# Reading side-chain swaps in a minibinder for an FxLYD protein

The target is an FxLYD domain-containing protein from Salinigranum sp. XZGYJ-43.

Target sequence: MDRRGFLRATGATLAATTASAAAGCQGVRPEPDLDWSYDYGAVEKDDVGVVRLVGTATNSGEVALPAAELVAHLLDDQGEVLSQRVAEFEHLARGEEAPFDLDFRLPLDRFRRVDGAVLSPRFPG

Starting binder: REERLRAFREWLRREFGYDPRVDVEVYEVDGFTVFRWPDGVFVHASGRRPLRRAREIIEEVRRRR

This is the structural model for those sequences.
């Protein structure tokens, strides 16, 4: 899943804002969302392999984000998680960008199993 | 875009002994940029490129005999 979120809505609705509740449950759904892009680098030296993601996230949703996360999993060819890192963002106004930088350090036997990466947004709160 | 590559180059120099003044080979294969120096290999690409190919390229460079 490497498509941007312009086709997706992530379903984290903030709990019970009093202004929105009066408009009807089905008619007003502020949608938090993140778009992101990144480059990666993979390096092998001695007994260690490292994957590093360097990128930017953009609040592409309909609400300001007091908190947001990008959860990144490195996966093997069976879909098993080899390593996980989380990028955290605070106070993202609508349309605001923030940089992120994630560093996955793995022993070589795990590094050599890396097949892909999946990033998923989370909206705590 | 060049800012991201600059960040990777600084990181490689700092952490992995990359020195562009020594025998560093830089080339492209399948949309990946490969940096090879005497004791390391690094592969850089957009996030749209599959990580499996990056890993396979590193293994091919390492397994040169």
């Amino acid at each position: 899943m490497d498509r941007r979120g312009f086709l997706r809505a992530t379903g984290a609705t903030l709990a019970a804002t009093t202004a929105s509740a009066a408009a009807g449950c089905q008619g007003v759904r502020p949608e938090p969302d993140l778009d992101w892009s990144y480059d990666y680098g993979a390096v092998e030296k001695d007994d260690v392999g490292v994957v590093r993601l360097v990128g930017t996230a953009t609040n592409s949703g309909e609400v300001a984000l007091p908190a947001a996360e990008l959860v990144a999993h490195l996966l093997d060819d069976q879909g098993e998680v080899l390593s996980q890192r989380v990028a955290e963002f605070e106070h993202l106004a609508r349309g605001e960008e923030a940089p992120f930088d994630l560093d996955f350090r793995l022993p070589l036997d795990r590094f050599r199993r890396v097949d892909g990466a999946v990033l998923s947004p989370r909206f705590p709160g | 875009r060049e800012e991201r590559l600059r960040a990777f180059r600084e990181w490689l120099r700092r952490e992995f002994g990359y020195d562009p003044r020594v025998d560093v080979e830089v080339y492209e294969v399948d949309g990946f940029t490969v940096f090879r120096w005497p004791d390391g290999v690094f592969v850089h690409a957009s996030g749209r490129r599959p990580l499996r190919r990056a890993r396979e390229i590193i293994e091919e460079v390492r397994r040169r005999r």

All structures here are computed, and every verdict on binding comes from a prediction about the interface, not a measurement.

## Design 1: H44Y

What does tyrosine do in the binder's third strand?

Result: Predicted affinity rises, and H44Y enters the baseline. Both rings touch and hydrogen-bond to target D39. The larger one may cover that surface better, and binder F32 now reaches target Y40.

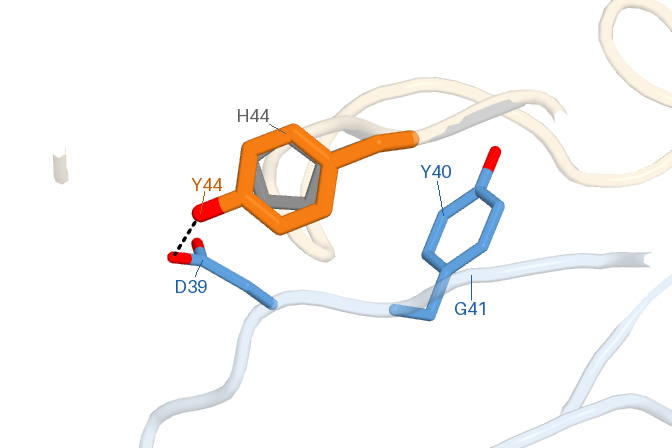
H44Y beside target D39, Y40 and G41, with the old side chain gray, the new one orange and target residues blue. The close-ups each come from a single predicted structure, whose polar contacts are dashed; the text goes by what most predictions agree on, which may be fewer bonds.

## Design 2: V26R/Y44F

What if that ring loses its hydroxyl while the first strand gains an arginine?

Result: The pair raises predicted affinity and is carried forward. F44 still rests against target D39 without the hydrogen bond, suggesting that packing matters more. Position 26 stays off the interface, but neither swap can claim the gain alone.

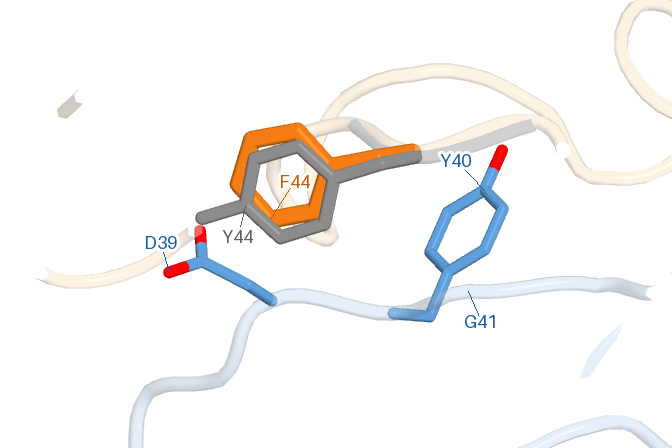
Y44F with target D39, Y40 and G41.

## Design 3: R55K

Can lysine stand in for arginine in the second helix?

Result: Predicted affinity holds about level, so R55 stays. Arginine touches target R112 and R113, hydrogen-bonds to the target's V114 backbone and forms a salt bridge with its D115. Lysine only grazes them, so a nearby positive charge may be enough.

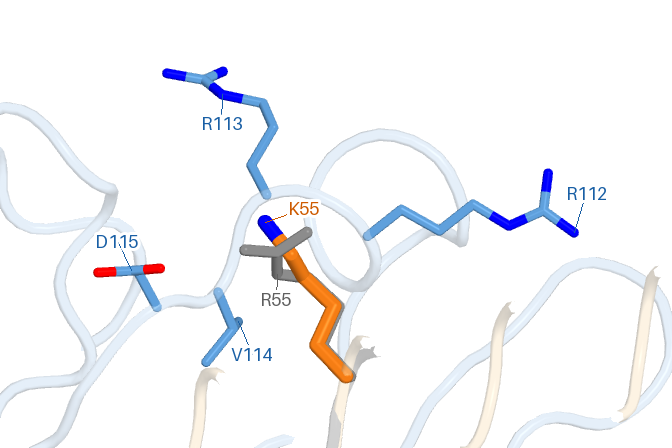
R55K with target R112, R113, V114 and D115.

## Design 4: L12Q/R65Q

How do glutamines fare in the first helix and at the C-terminus?

Result: Predicted affinity falls sharply. Binder L12 lies against target V43, a hydrophobic contact that polar glutamine gives up. Position 65 has no lasting contact either way, making L12Q the likelier cause.

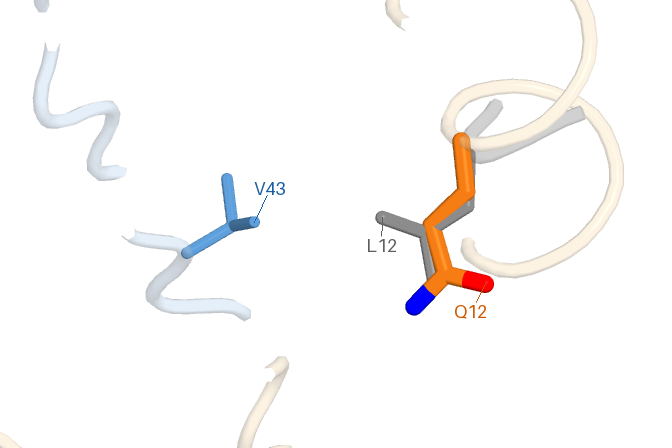
L12Q with target V43.

## Design 5: V43L

Does a longer side chain change things in the third strand?

Result: There is little change in predicted affinity, and valine stays. Leucine loses the packing against target A42 but keeps the backbone hydrogen bond to it, which is probably this position's main job.

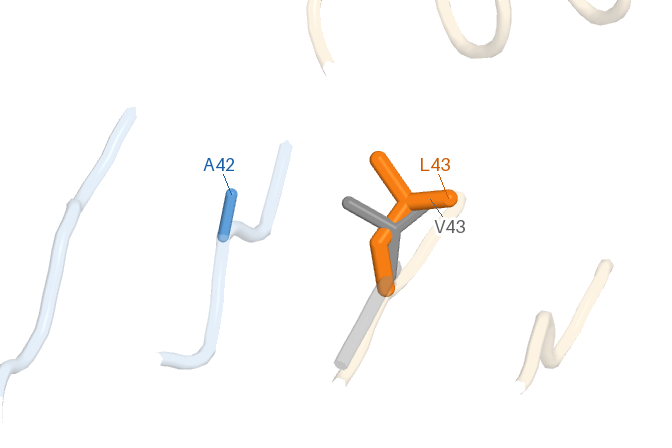
V43L with target A42.

## Design 6: A54S

What does an added hydroxyl do in the second helix?

Result: It brings a large fall in predicted affinity. Binder A54 nestles against target Y40. Serine keeps that contact and adds a hydrogen bond, but the backbones of binder R49 and P50 lose theirs to the same tyrosine. The new hydroxyl plausibly disrupts a better arrangement.

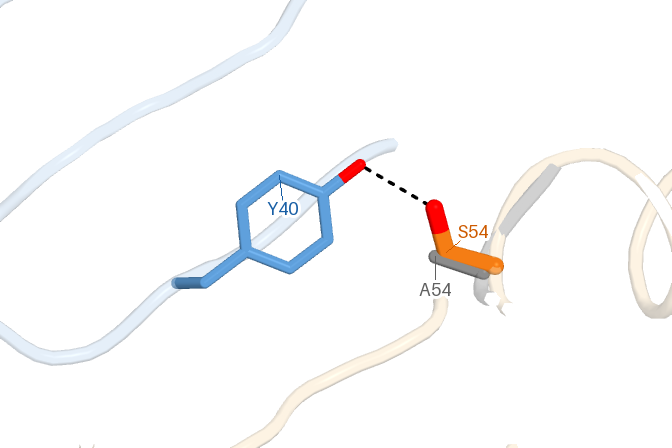
A54S with target Y40.

## Design 7: F44Y/L51M

What happens when tyrosine returns and the second helix takes a methionine?

Result: Predicted affinity falls. Y44 regains its hydrogen bond to target D39. M51 keeps leucine's contacts with target Y40, V114, G116 and A117, and adds target L74 and a backbone hydrogen bond to target Y40. These gains don't explain the decline, though flexible methionine may cost more to hold in place.

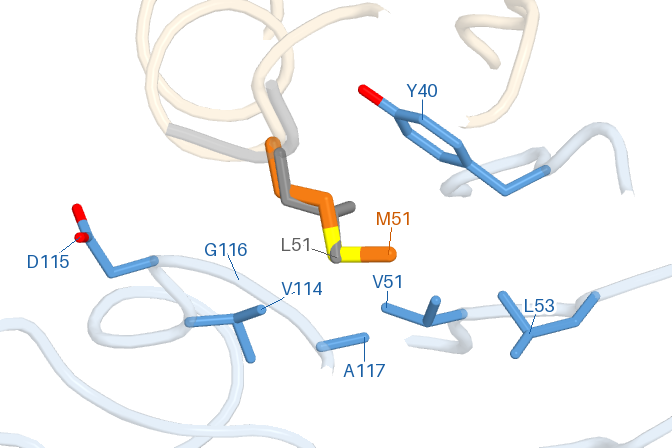
L51M among target residues including Y40, V114, G116 and A117.

## Design 8: A7S/R65Q

How does a first-helix serine combine with the terminal glutamine?

Result: Predicted affinity barely moves, and neither swap is kept. Binder A7 has no stable contact, and serine merely brushes target V54. R65Q looks harmless here, strengthening the case against L12Q in design 4.

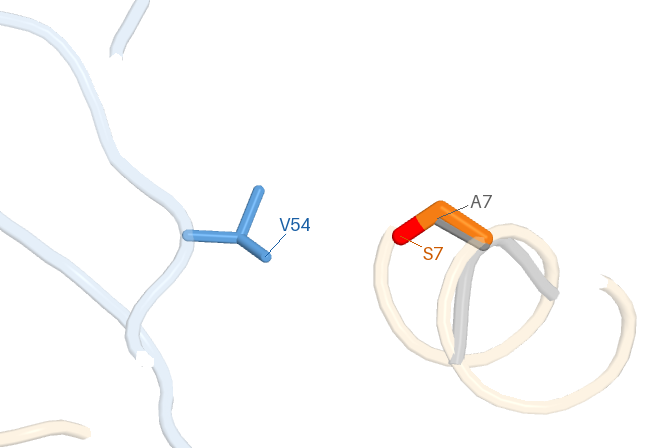
A7S with target V54.

## Design 9: R4L/R13E/E15R

What comes of rearranging the first helix's charges?

Result: Predicted affinity drops steeply. L4 touches target D39 and V54 but cannot form arginine's salt bridge to the aspartate. Binder E15 pairs with target R105, whereas R15 pairs with target D103 and sits near R105's like charge. Position 13 remains off the interface. Either lost pairing could contribute.

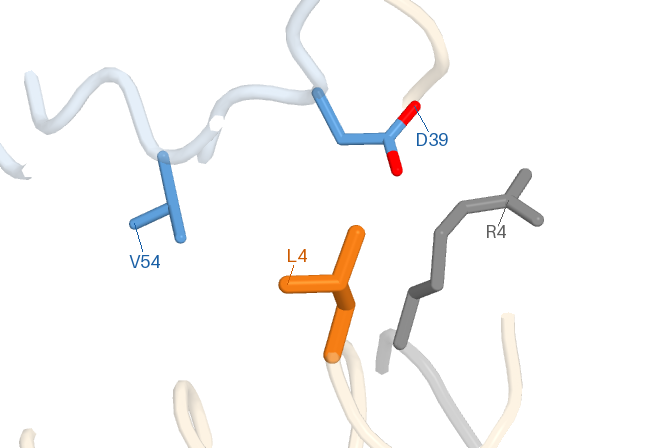
R4L with target D39 and V54.

## Design 10: F42Y/R55N/R62N

What about a tyrosine in the third strand and two asparagines in the second helix?

Result: Predicted affinity ends up far lower. Y42 keeps phenylalanine's contact with target V43 but loses target G41. The asparagines hydrogen-bond to the target, yet the salt bridges from binder R55 to target D115 and binder R62 to target E44 disappear. Neutral side chains may suit these acidic partners poorly.

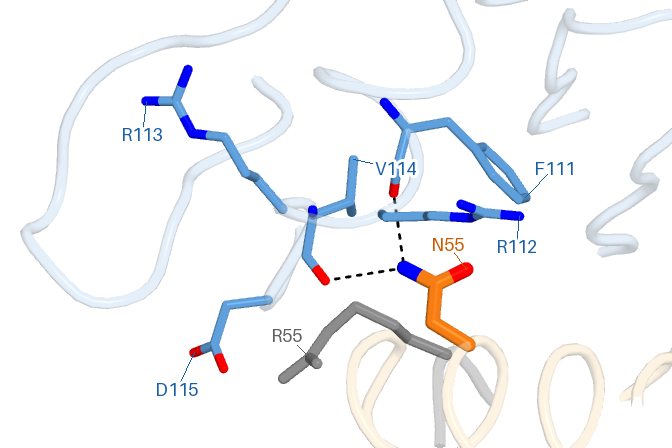
R55N with target F111 through D115.

## Design 11: W11Y

Can a smaller aromatic replace the first helix's tryptophan?

Result: Predicted affinity goes down. Binder W11 spans target V43, V50 and R52, while tyrosine trades target V43 for D103. Binder F8 also loses touch with target D39, Y40 and V54, suggesting that the broad indole helps seat the helix.

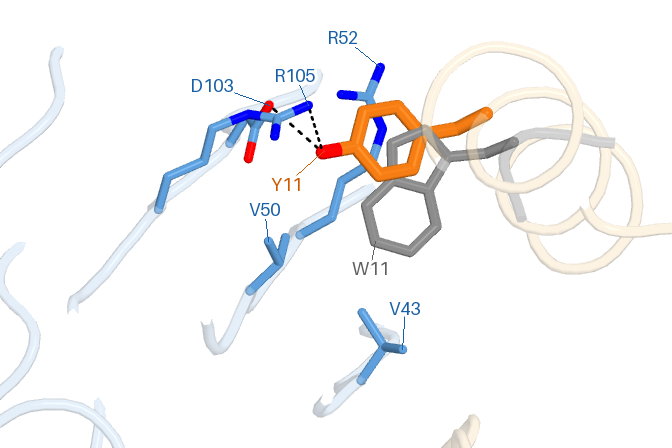
W11Y with target V43, V50, R52, D103 and R105.

## Design 12: F16R/R55M

What if the first helix gains an arginine and the second loses one?

Result: The combination lowers predicted affinity. Binder F16 covers target V43, K45 and V50; R16 abandons them and puts a positive charge near target R105. M55 touches target F111 and V114 but cannot pair with target D115. Either swap could be responsible.

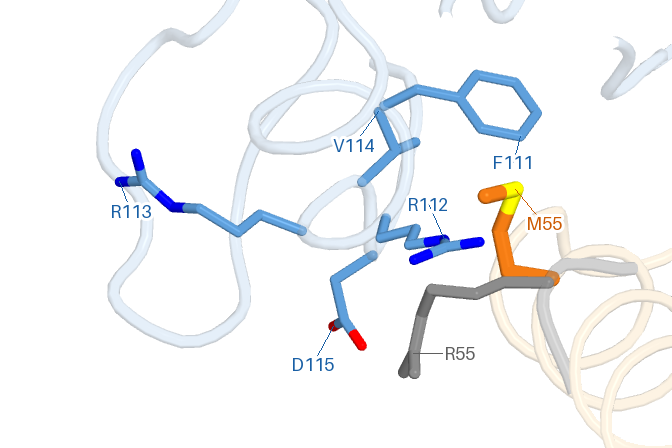
R55M with target F111 through D115.

## Design 13: G40D/S46G/R52K

How do two third-strand swaps work alongside a second-helix lysine?

Result: Predicted affinity falls a long way. Unlike glycine, D40 forms a salt bridge with target K45, but neighboring binder V41 loses its backbone hydrogen bond to target E44. Position 46 skims the target either way. K52 keeps its backbone bond to target D115, while the salt bridges from binder positions 52 and 55 both vanish. Frayed strand pairing and lost charge pairing may share the blame.

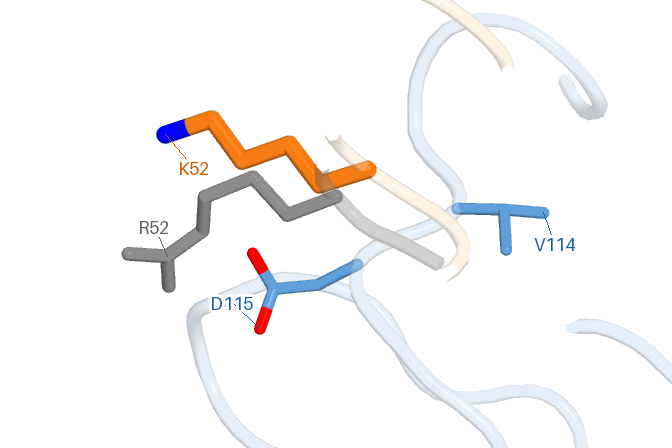
R52K with target V114 and D115.

## Design 14: R9L/E25R/R36V

What do swaps across the first helix and first two strands do?

Result: Predicted affinity rises, and all three join the baseline. None of these positions holds a contact with the target, before or after. Binder R4 newly engages target V54 and binder F42 reaches target A42, so a subtle repositioning is possible, but the contacts offer no direct explanation.

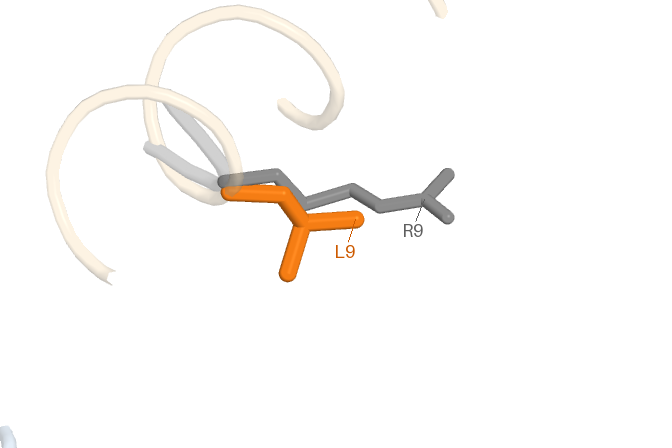
R9L, with no target residue near enough to draw.

## Design 15: F44R

How does arginine compare with phenylalanine in the third strand?

Result: Predicted affinity declines. R44 replaces ring packing on target D39 with a salt bridge, and binder F32 loses target Y40. Taken with histidine and tyrosine, this suggests the site values an aromatic face over polar bonding.

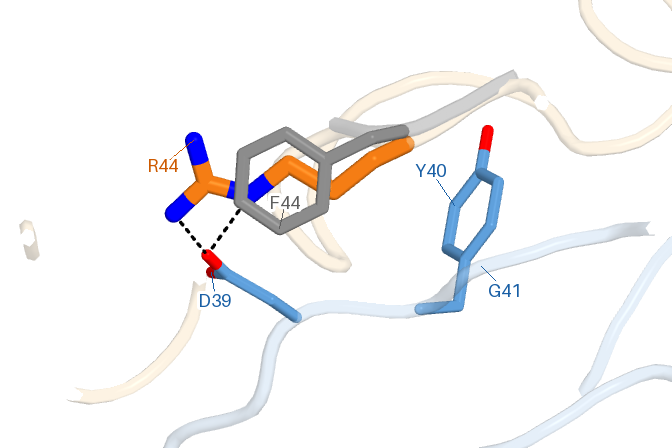
F44R with target D39, Y40 and G41.

## Design 16: W11Q/Y18D

What follows when two aromatics give way to smaller polar residues?

Result: A large fall in predicted affinity follows. Q11 hydrogen-bonds to target R52 and D103 but leaves target V43 and V50. D18 keeps tyrosine's contact with target K45 and adds a salt bridge. As with W11Y, lost hydrophobic coverage is a plausible cause, though Y18D may contribute.

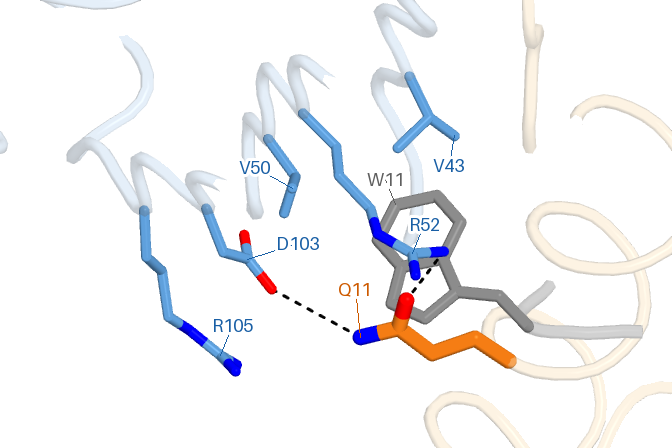
W11Q with target V43, V50, R52, D103 and R105.

## The best design

Design 14 comes out on top, carrying R9L/E25R/V26R/R36V/H44F relative to the start. Its predicted affinity is far higher, and its interface is modelled with confidence.

Final binder: REERLRAFLEWLRREFGYDPRVDVRRYEVDGFTVFVWPDGVFVFASGRRPLRRAREIIEEVRRRR

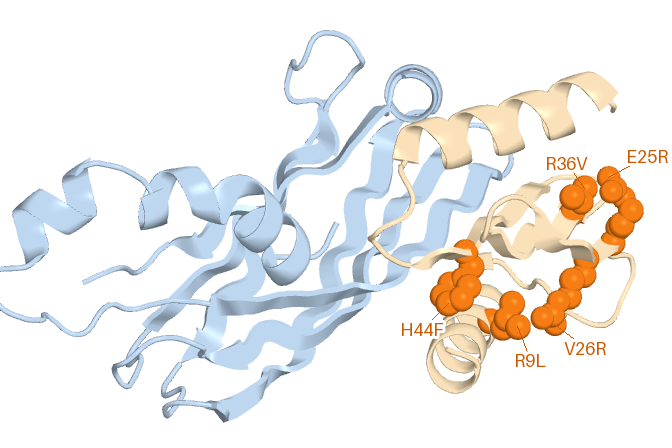
The final complex, target pale blue and binder pale orange, with side chains that differ from the start as orange spheres.

## What this target wants

The predictions favor a binder strand paired with the target's, through backbone hydrogen bonds from binder V41, V43, A45 and G47 to target E44, A42, Y40 and Y38. Binder position 43 accepts valine or leucine, while 44 does best with an aromatic ring against target D39.

On the first helix, they favor large hydrophobic side chains: binder F8 over target Y40 and V54, and binder W11, L12 and F16 around target V43 and V50. On the second, binder L51 and a small, nonpolar A54 enclose target Y40.

Positive charges appear useful at binder position 4, facing target D39, at 52 and 55, facing target D115, and at 62, facing target E44. This evidence comes mostly from combined swaps, and lysine serves about as well as arginine at 55.

The predictions argue against serine at binder position 54, smaller or polar replacements in the first helix's hydrophobic face, and probably arginine near target R105. Above all, they disfavor gaining a hydrogen bond or salt bridge at the expense of existing packing or backbone bonds.